# Editing a minibinder against a streptococcal EIIB subunit

The binder covers a patch of strands and neighbouring loops on the PTS transporter subunit EIIB from Streptococcus. An exposed phenylalanine and isoleucine lie on the strands, with charged and polar side chains around them.

Target sequence: MGKFEQEAKDLLQAIGGKENVTAVTHCATRMRFVLGDDKKANVKAIESIPAVKGTFTNAGQFQVIIGNDVPIFYNPQLFTPNLKTIQNPCLSL

Starting minibinder, 92 residues: SRLRRVIAELERRYGYAGFMAELVDEVEELRRRGDPRAIRELIENLLKFGRDQERRKGPEVSRDVREHAEALAEYLSSDPGAADAIRAAVNN

Co-folded model of the target and the binder:
Amino acid sequence: MGKFEQEAKDLLQAIGGKENVTAVTHCATRMRFVLGDDKKANVKAIESIPAVKGTFTNAGQFQVIIGNDVPIFYNPQLFTPNLKTIQNPCLSL
Amino acid sequence: SRLRRVIAELERRYGYAGFMAELVDEVEELRRRGDPRAIRELIENLLKFGRDQERRKGPEVSRDVREHAEALAEYLSSDPGAADAIRAAVNN
Repeated sequence: MGKFEQEAKDLLQAIGGKENVTAVTHCATRMRFVLGDDKKANVKAIESIPAVKGTFTNAGQFQVIIGNDVPIFYNPQLFTPNLKTIQNPCLSL
Repeated sequence: SRLRRVIAELERRYGYAGFMAELVDEVEELRRRGDPRAIRELIENLLKFGRDQERRKGPEVSRDVREHAEALAEYLSSDPGAADAIRAAVNN
């Protein structure tokens, strides 16, 4: 089940690495990140990843549009943040 | 309807239909909660998304995306004042 494994690793590197990910989840078409430092997200590199259709920032989240395959793209072991509690919940999950 | 046509064109050309349909659902939830500030923020960020596509992908591709984002933003805004402000910001 590694269809998107390399692309997910490329995304993680392009958003500043696992240590920059405070929280991660997904909705029906998007990965949703809360980043420690938004400036580390390299939008050009992210949008060059074949699975990525675009980026969308809203509600304090850096969001990456994947499309309907996002549940397969989402890998909690790869994206699991360092242990921090999210105080502001995201929009609907 | 106009919204259905916008979504179909965005999917056909760019694969954005699912994303745009989710934004409609999010706005409807925000209306249900009575959070008009969050709705304005989302619509503003949608319009920024359209402009960012123009900057990153060139004017031919991004004009279509920006125009469709404008149509979606107009639908999502039930407040005539907010819709007018959004249109003015996009048209420069």

From helix 2 of the binder, F19 rests against target R30, F56 and I65, and L23 against target F56. Binder E22 meets the target's C27 to T29 loop and R30, while binder E26 pairs with target R30 and R32. Helix 3 contributes L42, N45, F49 and R56.

Plausible as they may be, all structures and binding effects here are computed, not measured. Each round is compared with the parent, the best design so far.

1. Once L42M/F49L is in the sequence, predicted affinity is far lower. In the parent, these helix 3 residues touch the target, L42 at N58 and F49 at F56 and I65. The variant cannot be placed reliably on the target, and neither edit can be blamed alone. Both are dropped.

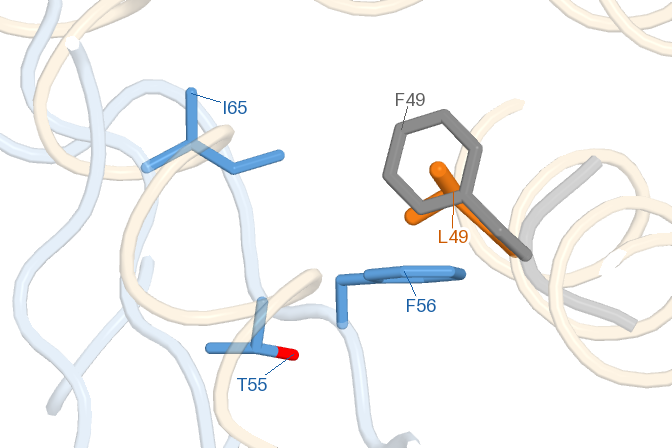
F49L, laid onto the parent's pose near target T55, F56 and I65, with the old side chain gray, the new one orange and target residues blue. Each close-up shows one of several predicted models, with close polar atoms joined by dashes; the discussion ignores those that don't recur across predictions.

2. For L30K, modelled binding to the target is far lower. Binder L30, in helix 2, has no lasting contact with the target, yet the lysine variant has no dependable binding mode. The leucine may support the binder's own fold, where a charge could be hard to bury. L30 stays.

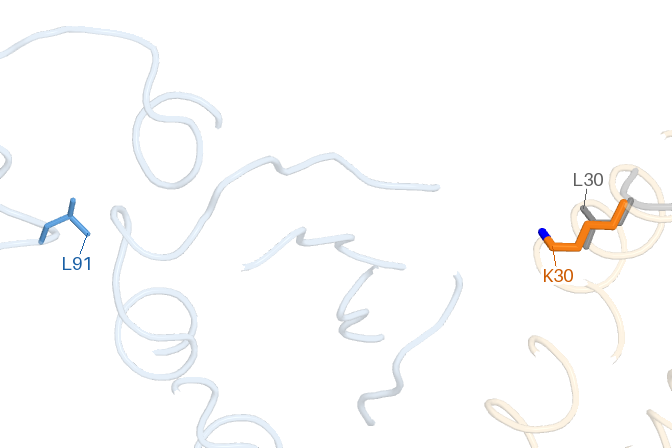
Binder edit L30K, with target L91.

3. Change: D35N. Expected effect on the binder's hold: neither tighter nor looser. This loop position does not engage the target as either aspartate or asparagine, which may be why removing its charge matters little. The parent is kept.

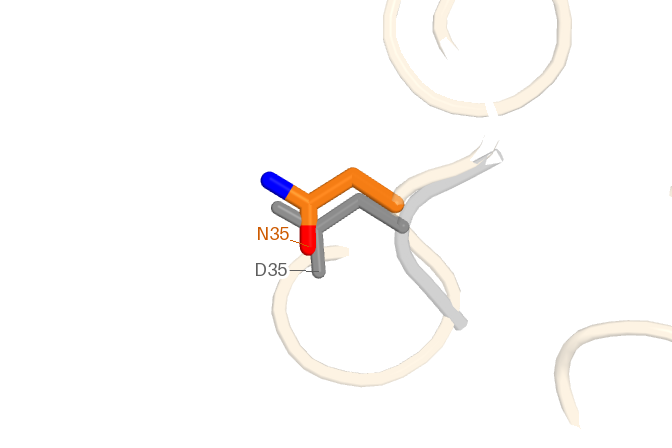
D35N, with no target residue close enough to draw.

4. With L23I in place, computed affinity is far higher. Both side chains reach from helix 2 to target F56. Binder L42 now also meets F56, while binder Y16 loses its packing and hydrogen bond with target K53. Isoleucine branches closer to the backbone and may seat the helices better around the ring, though the contacts do not fully explain so large a gain. This variant becomes the parent.

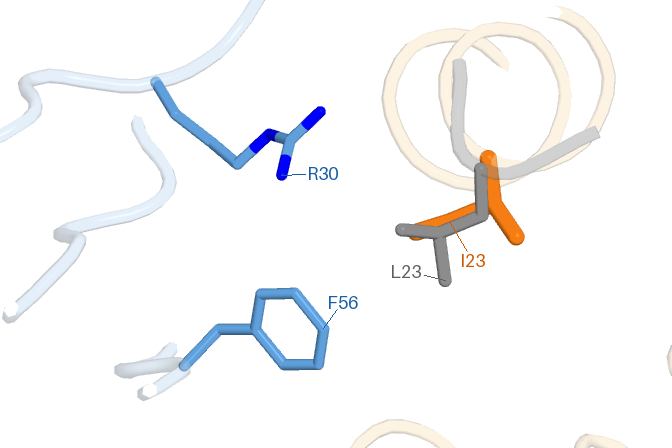
L23I beside target R30 and F56.

5. For F49Y, predicted binding is much weaker. Binder F49 leans on target I65 in the current parent, and tyrosine touches target G54 and F56 as well. Meanwhile binder R56 loses its hydrogen bond to the backbone of target V52. The added hydroxyl may be costly to bury despite the broader contact. F49 is retained.

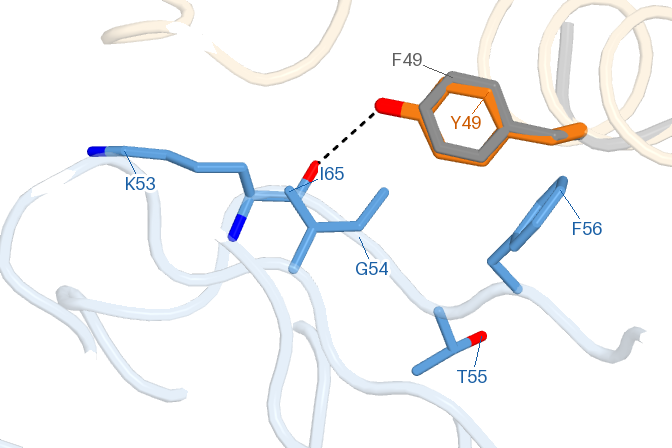
F49Y among target K53, G54, T55, F56 and I65.

6. Change: L46W. Modelled effect on the binder's hold: far looser. Binder L46, in helix 3, only grazes target F56, whereas tryptophan presses against it. Binder R56 gains a salt bridge to target E47 but loses its bond to the target V52 backbone. The bulky ring may nudge the helix out of position, and the edit is discarded.

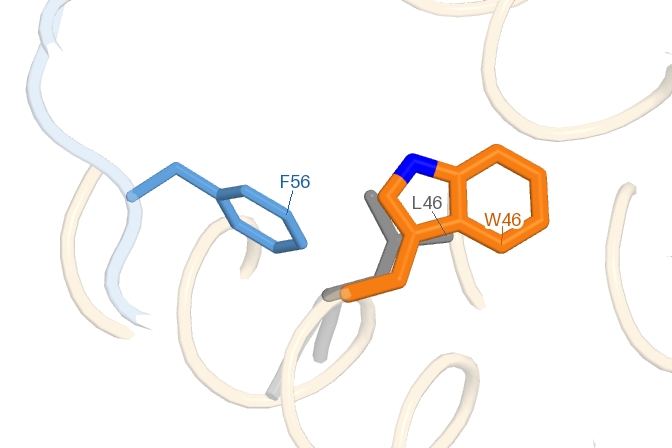
L46W next to target F56.

7. Once E22R is in the sequence, affinity is expected to be far lower. Binder E22 hydrogen-bonds to the backbone of target A28 and T29 and to the T29 side chain, and forms a salt bridge with target R30. Arginine cannot accept such bonds and brings a like charge toward R30, a likely reason no reliable complex emerges. E22 stays.

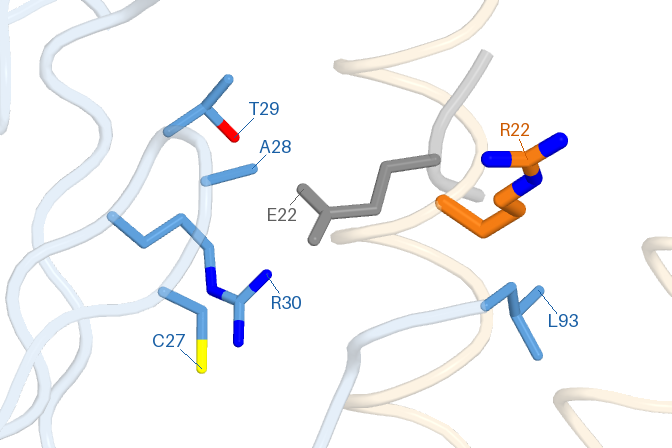
E22R with target C27, A28, T29, R30 and L93.

8. For D52H, computed binding is about steady. Binder D52, in helix 3, has no regular partner on the target, while histidine hydrogen-bonds to target E47. Binder N45, however, loses its bond to the backbone of target T57, so gain and loss may cancel. The edit is not carried forward.

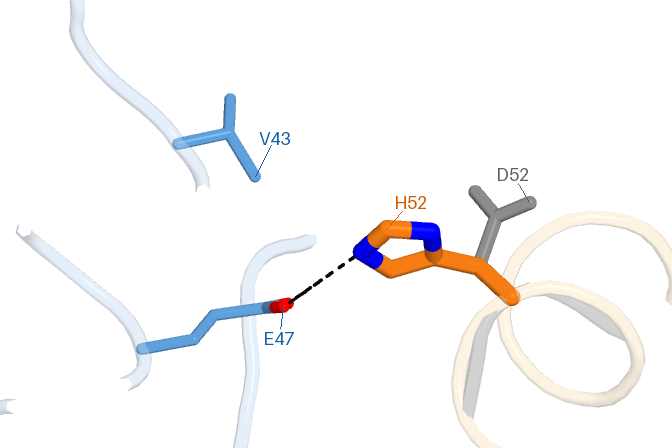
D52H near target V43 and E47.

9. Change: Y16L/Q53Y. Predicted effect on the hold: looser. In the binder's loop, leucine lies against target K53, which Y16 only brushes. In helix 3, tyrosine trades the hydrogen bond from Q53 to target E47 for packing on the same lysine. That may be a poor exchange, but the two effects cannot be separated. Neither edit is kept.

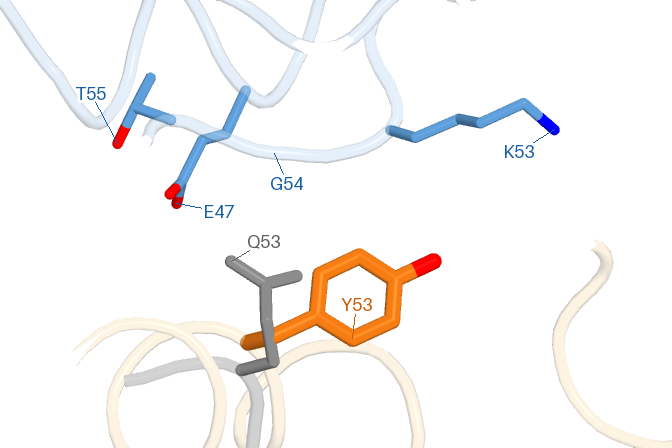
Q53Y with target E47, K53, G54 and T55.

10. With L46F/R56G in place, modelled affinity is far lower. In the parent, L46 skims target F56, and R56 lies against target E47 while bonding to the backbone of target V52 and K53. The variant has no trustworthy placement. Glycine removes the bonding side chain and tends to destabilize helices, while phenylalanine adds bulk, so either could be responsible. The parent stands.

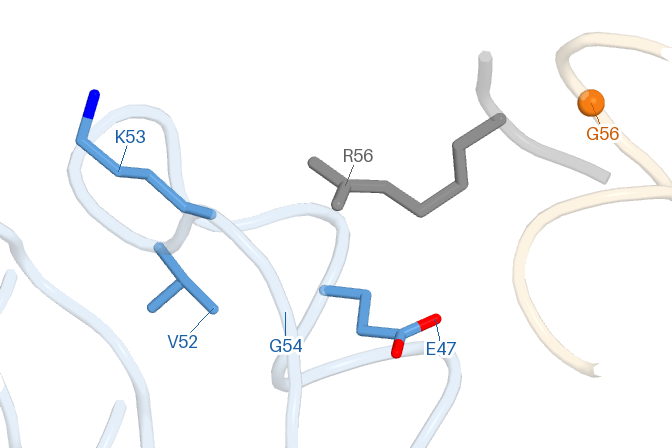
R56G, laid onto the parent's pose by target E47, V52, K53 and G54.

11. For R56M, binding is predicted to be lower. Methionine is long and flexible like arginine, but it cannot donate hydrogen bonds to the backbone of target V52 and K53, and it hardly reaches target E47. This suggests that polar contact matters here more than length alone. Binder R56 remains.

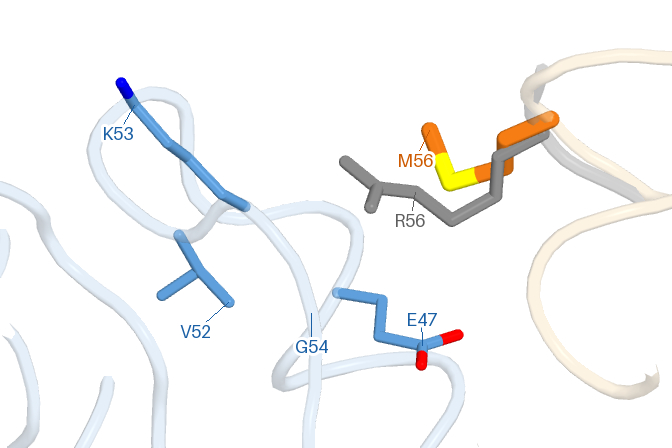
R56M facing target E47, V52, K53 and G54.

12. Change: L42K. Computed effect on the hold: looser. Leucine sits against target F56, whereas lysine contacts target N58, bonds to the backbone of target L93 and comes close to the positive charge of target R30. Binder Y16 and R33 gain contacts with target K53 and L93, respectively, but repulsion and lost hydrophobic packing probably outweigh them. L42 is kept.

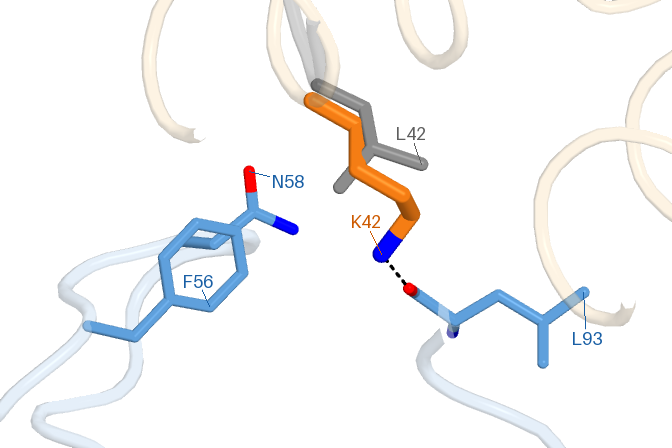
L42K with target F56, N58 and L93.

13. Once E22Y/F49Q is in the sequence, expected affinity is far lower. The binder gives up both the carboxylate that engages target A28, T29 and R30 and the ring that touches target I65. No convincing bound arrangement remains, and either loss could account for that. Both edits are dropped.

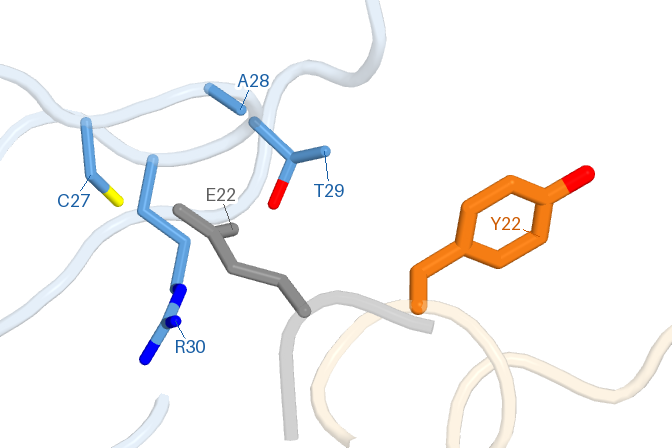
E22Y, laid onto the parent's pose at target C27, A28, T29 and R30.

14. For A17G/I43V, modelled binding is higher. Binder A17 has no stable target contact, but G17 forms a backbone-to-backbone hydrogen bond with target N68, perhaps because glycine lets the loop bend more freely. Binder position 43, in helix 3, stays out of the interface, although an indirect contribution cannot be excluded. Both edits join L23I in the new parent.

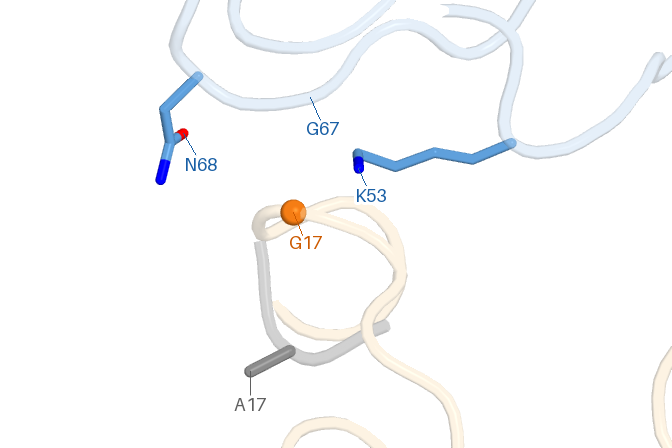
A17G, with the old binder laid onto the new pose near target K53, G67 and N68.

15. Change: E22D/L46D. Predicted effect on the hold: far looser. Aspartate keeps the charge of binder E22 but has less reach toward target A28, T29 and R30. At binder position 46, it puts a charge where leucine lightly touches target F56. Either could explain why the variant finds no clear seat, and neither is adopted.

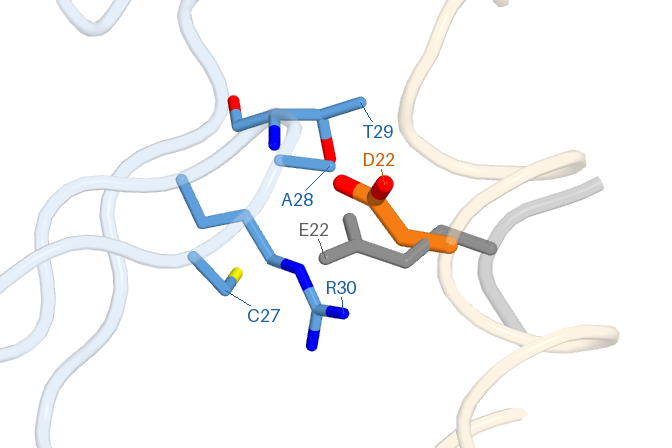
E22D, laid onto the parent's pose beside target C27, A28, T29 and R30.

16. With G15Q/R56H in place, computed affinity is essentially unchanged. Binder loop position 15 only brushes target K53 before and after. Histidine lacks arginine's bonds to the backbone of target E47, V52 and K53, but it still lies against E47 and hydrogen-bonds to its side chain. That bond, which methionine does not make, may compensate, though G15Q could also play a part. The parent is retained.

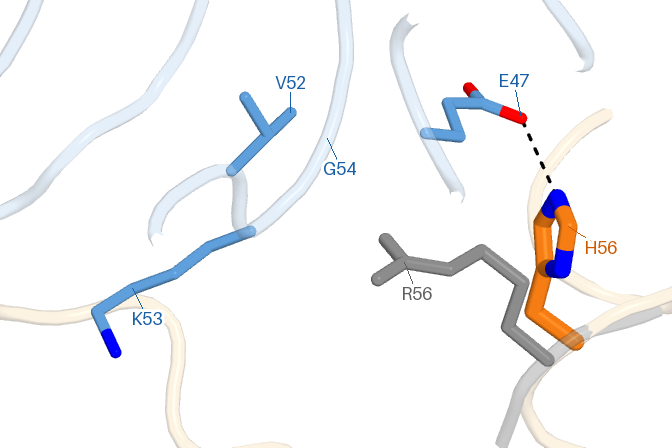
R56H with target E47, V52, K53 and G54.

17. For E22T, predicted binding is lower. Threonine hydrogen-bonds to target T29 and R30 but lacks glutamate's salt bridge and its bonds to the target loop's backbone. Binder G17 also loses its bond to target N68. New contacts from binder G15 and Y16 to target K53, and from binder Q53 to target E47, apparently do not make up the difference. E22 stays.

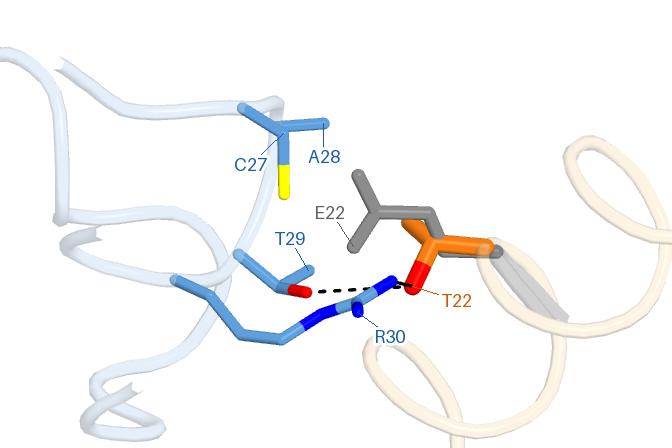
E22T by target C27, A28, T29 and R30.

The best design overall is the round 14 variant, carrying A17G/L23I/I43V. It is predicted to bind far better than the start, and its interface is modelled with confidence.

Final sequence: SRLRRVIAELERRYGYGGFMAEIVDEVEELRRRGDPRAIRELVENLLKFGRDQERRKGPEVSRDVREHAEALAEYLSSDPGAADAIRAAVNN

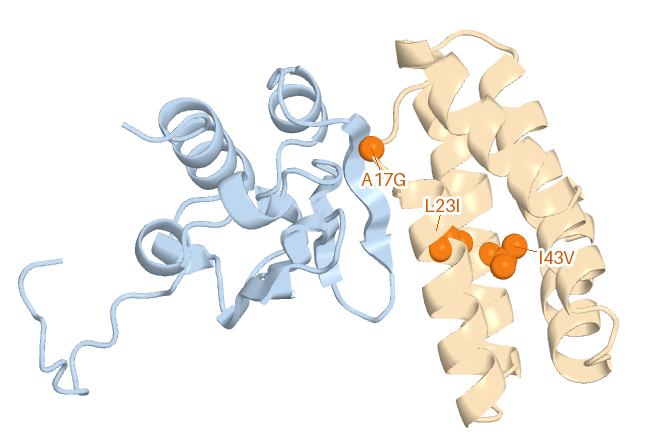
The final complex, with the target pale blue, the binder pale orange and the side chains that differ from the start as orange spheres.

The predictions favor a binder that covers target F56 and I65 with closely fitted hydrophobic side chains: F19, isoleucine in preference to leucine at 23, and phenylalanine in preference to tyrosine at 49. Beside this patch, they favor glutamate at 22, which engages both the target's loop backbone and R30. At the edges, they prefer a hydrogen-bond donor at binder position 56, such as arginine or possibly histidine, and glycine at 17, tested only alongside I43V. In the final model, binder E26 pairs with target R30 and R32, binder N45 bonds to target T57 and N58, and binder R55 pairs with target E47, although these positions, like F19, are never varied.

The same predictions argue against replacing binder E22, placing lysine at 42 near target R30, crowding position 46 with tryptophan, or swapping binder L30 for lysine even though it has no lasting target contact. Extra contacts alone do not ensure higher predicted affinity on this surface, where shape and charge appear to matter more.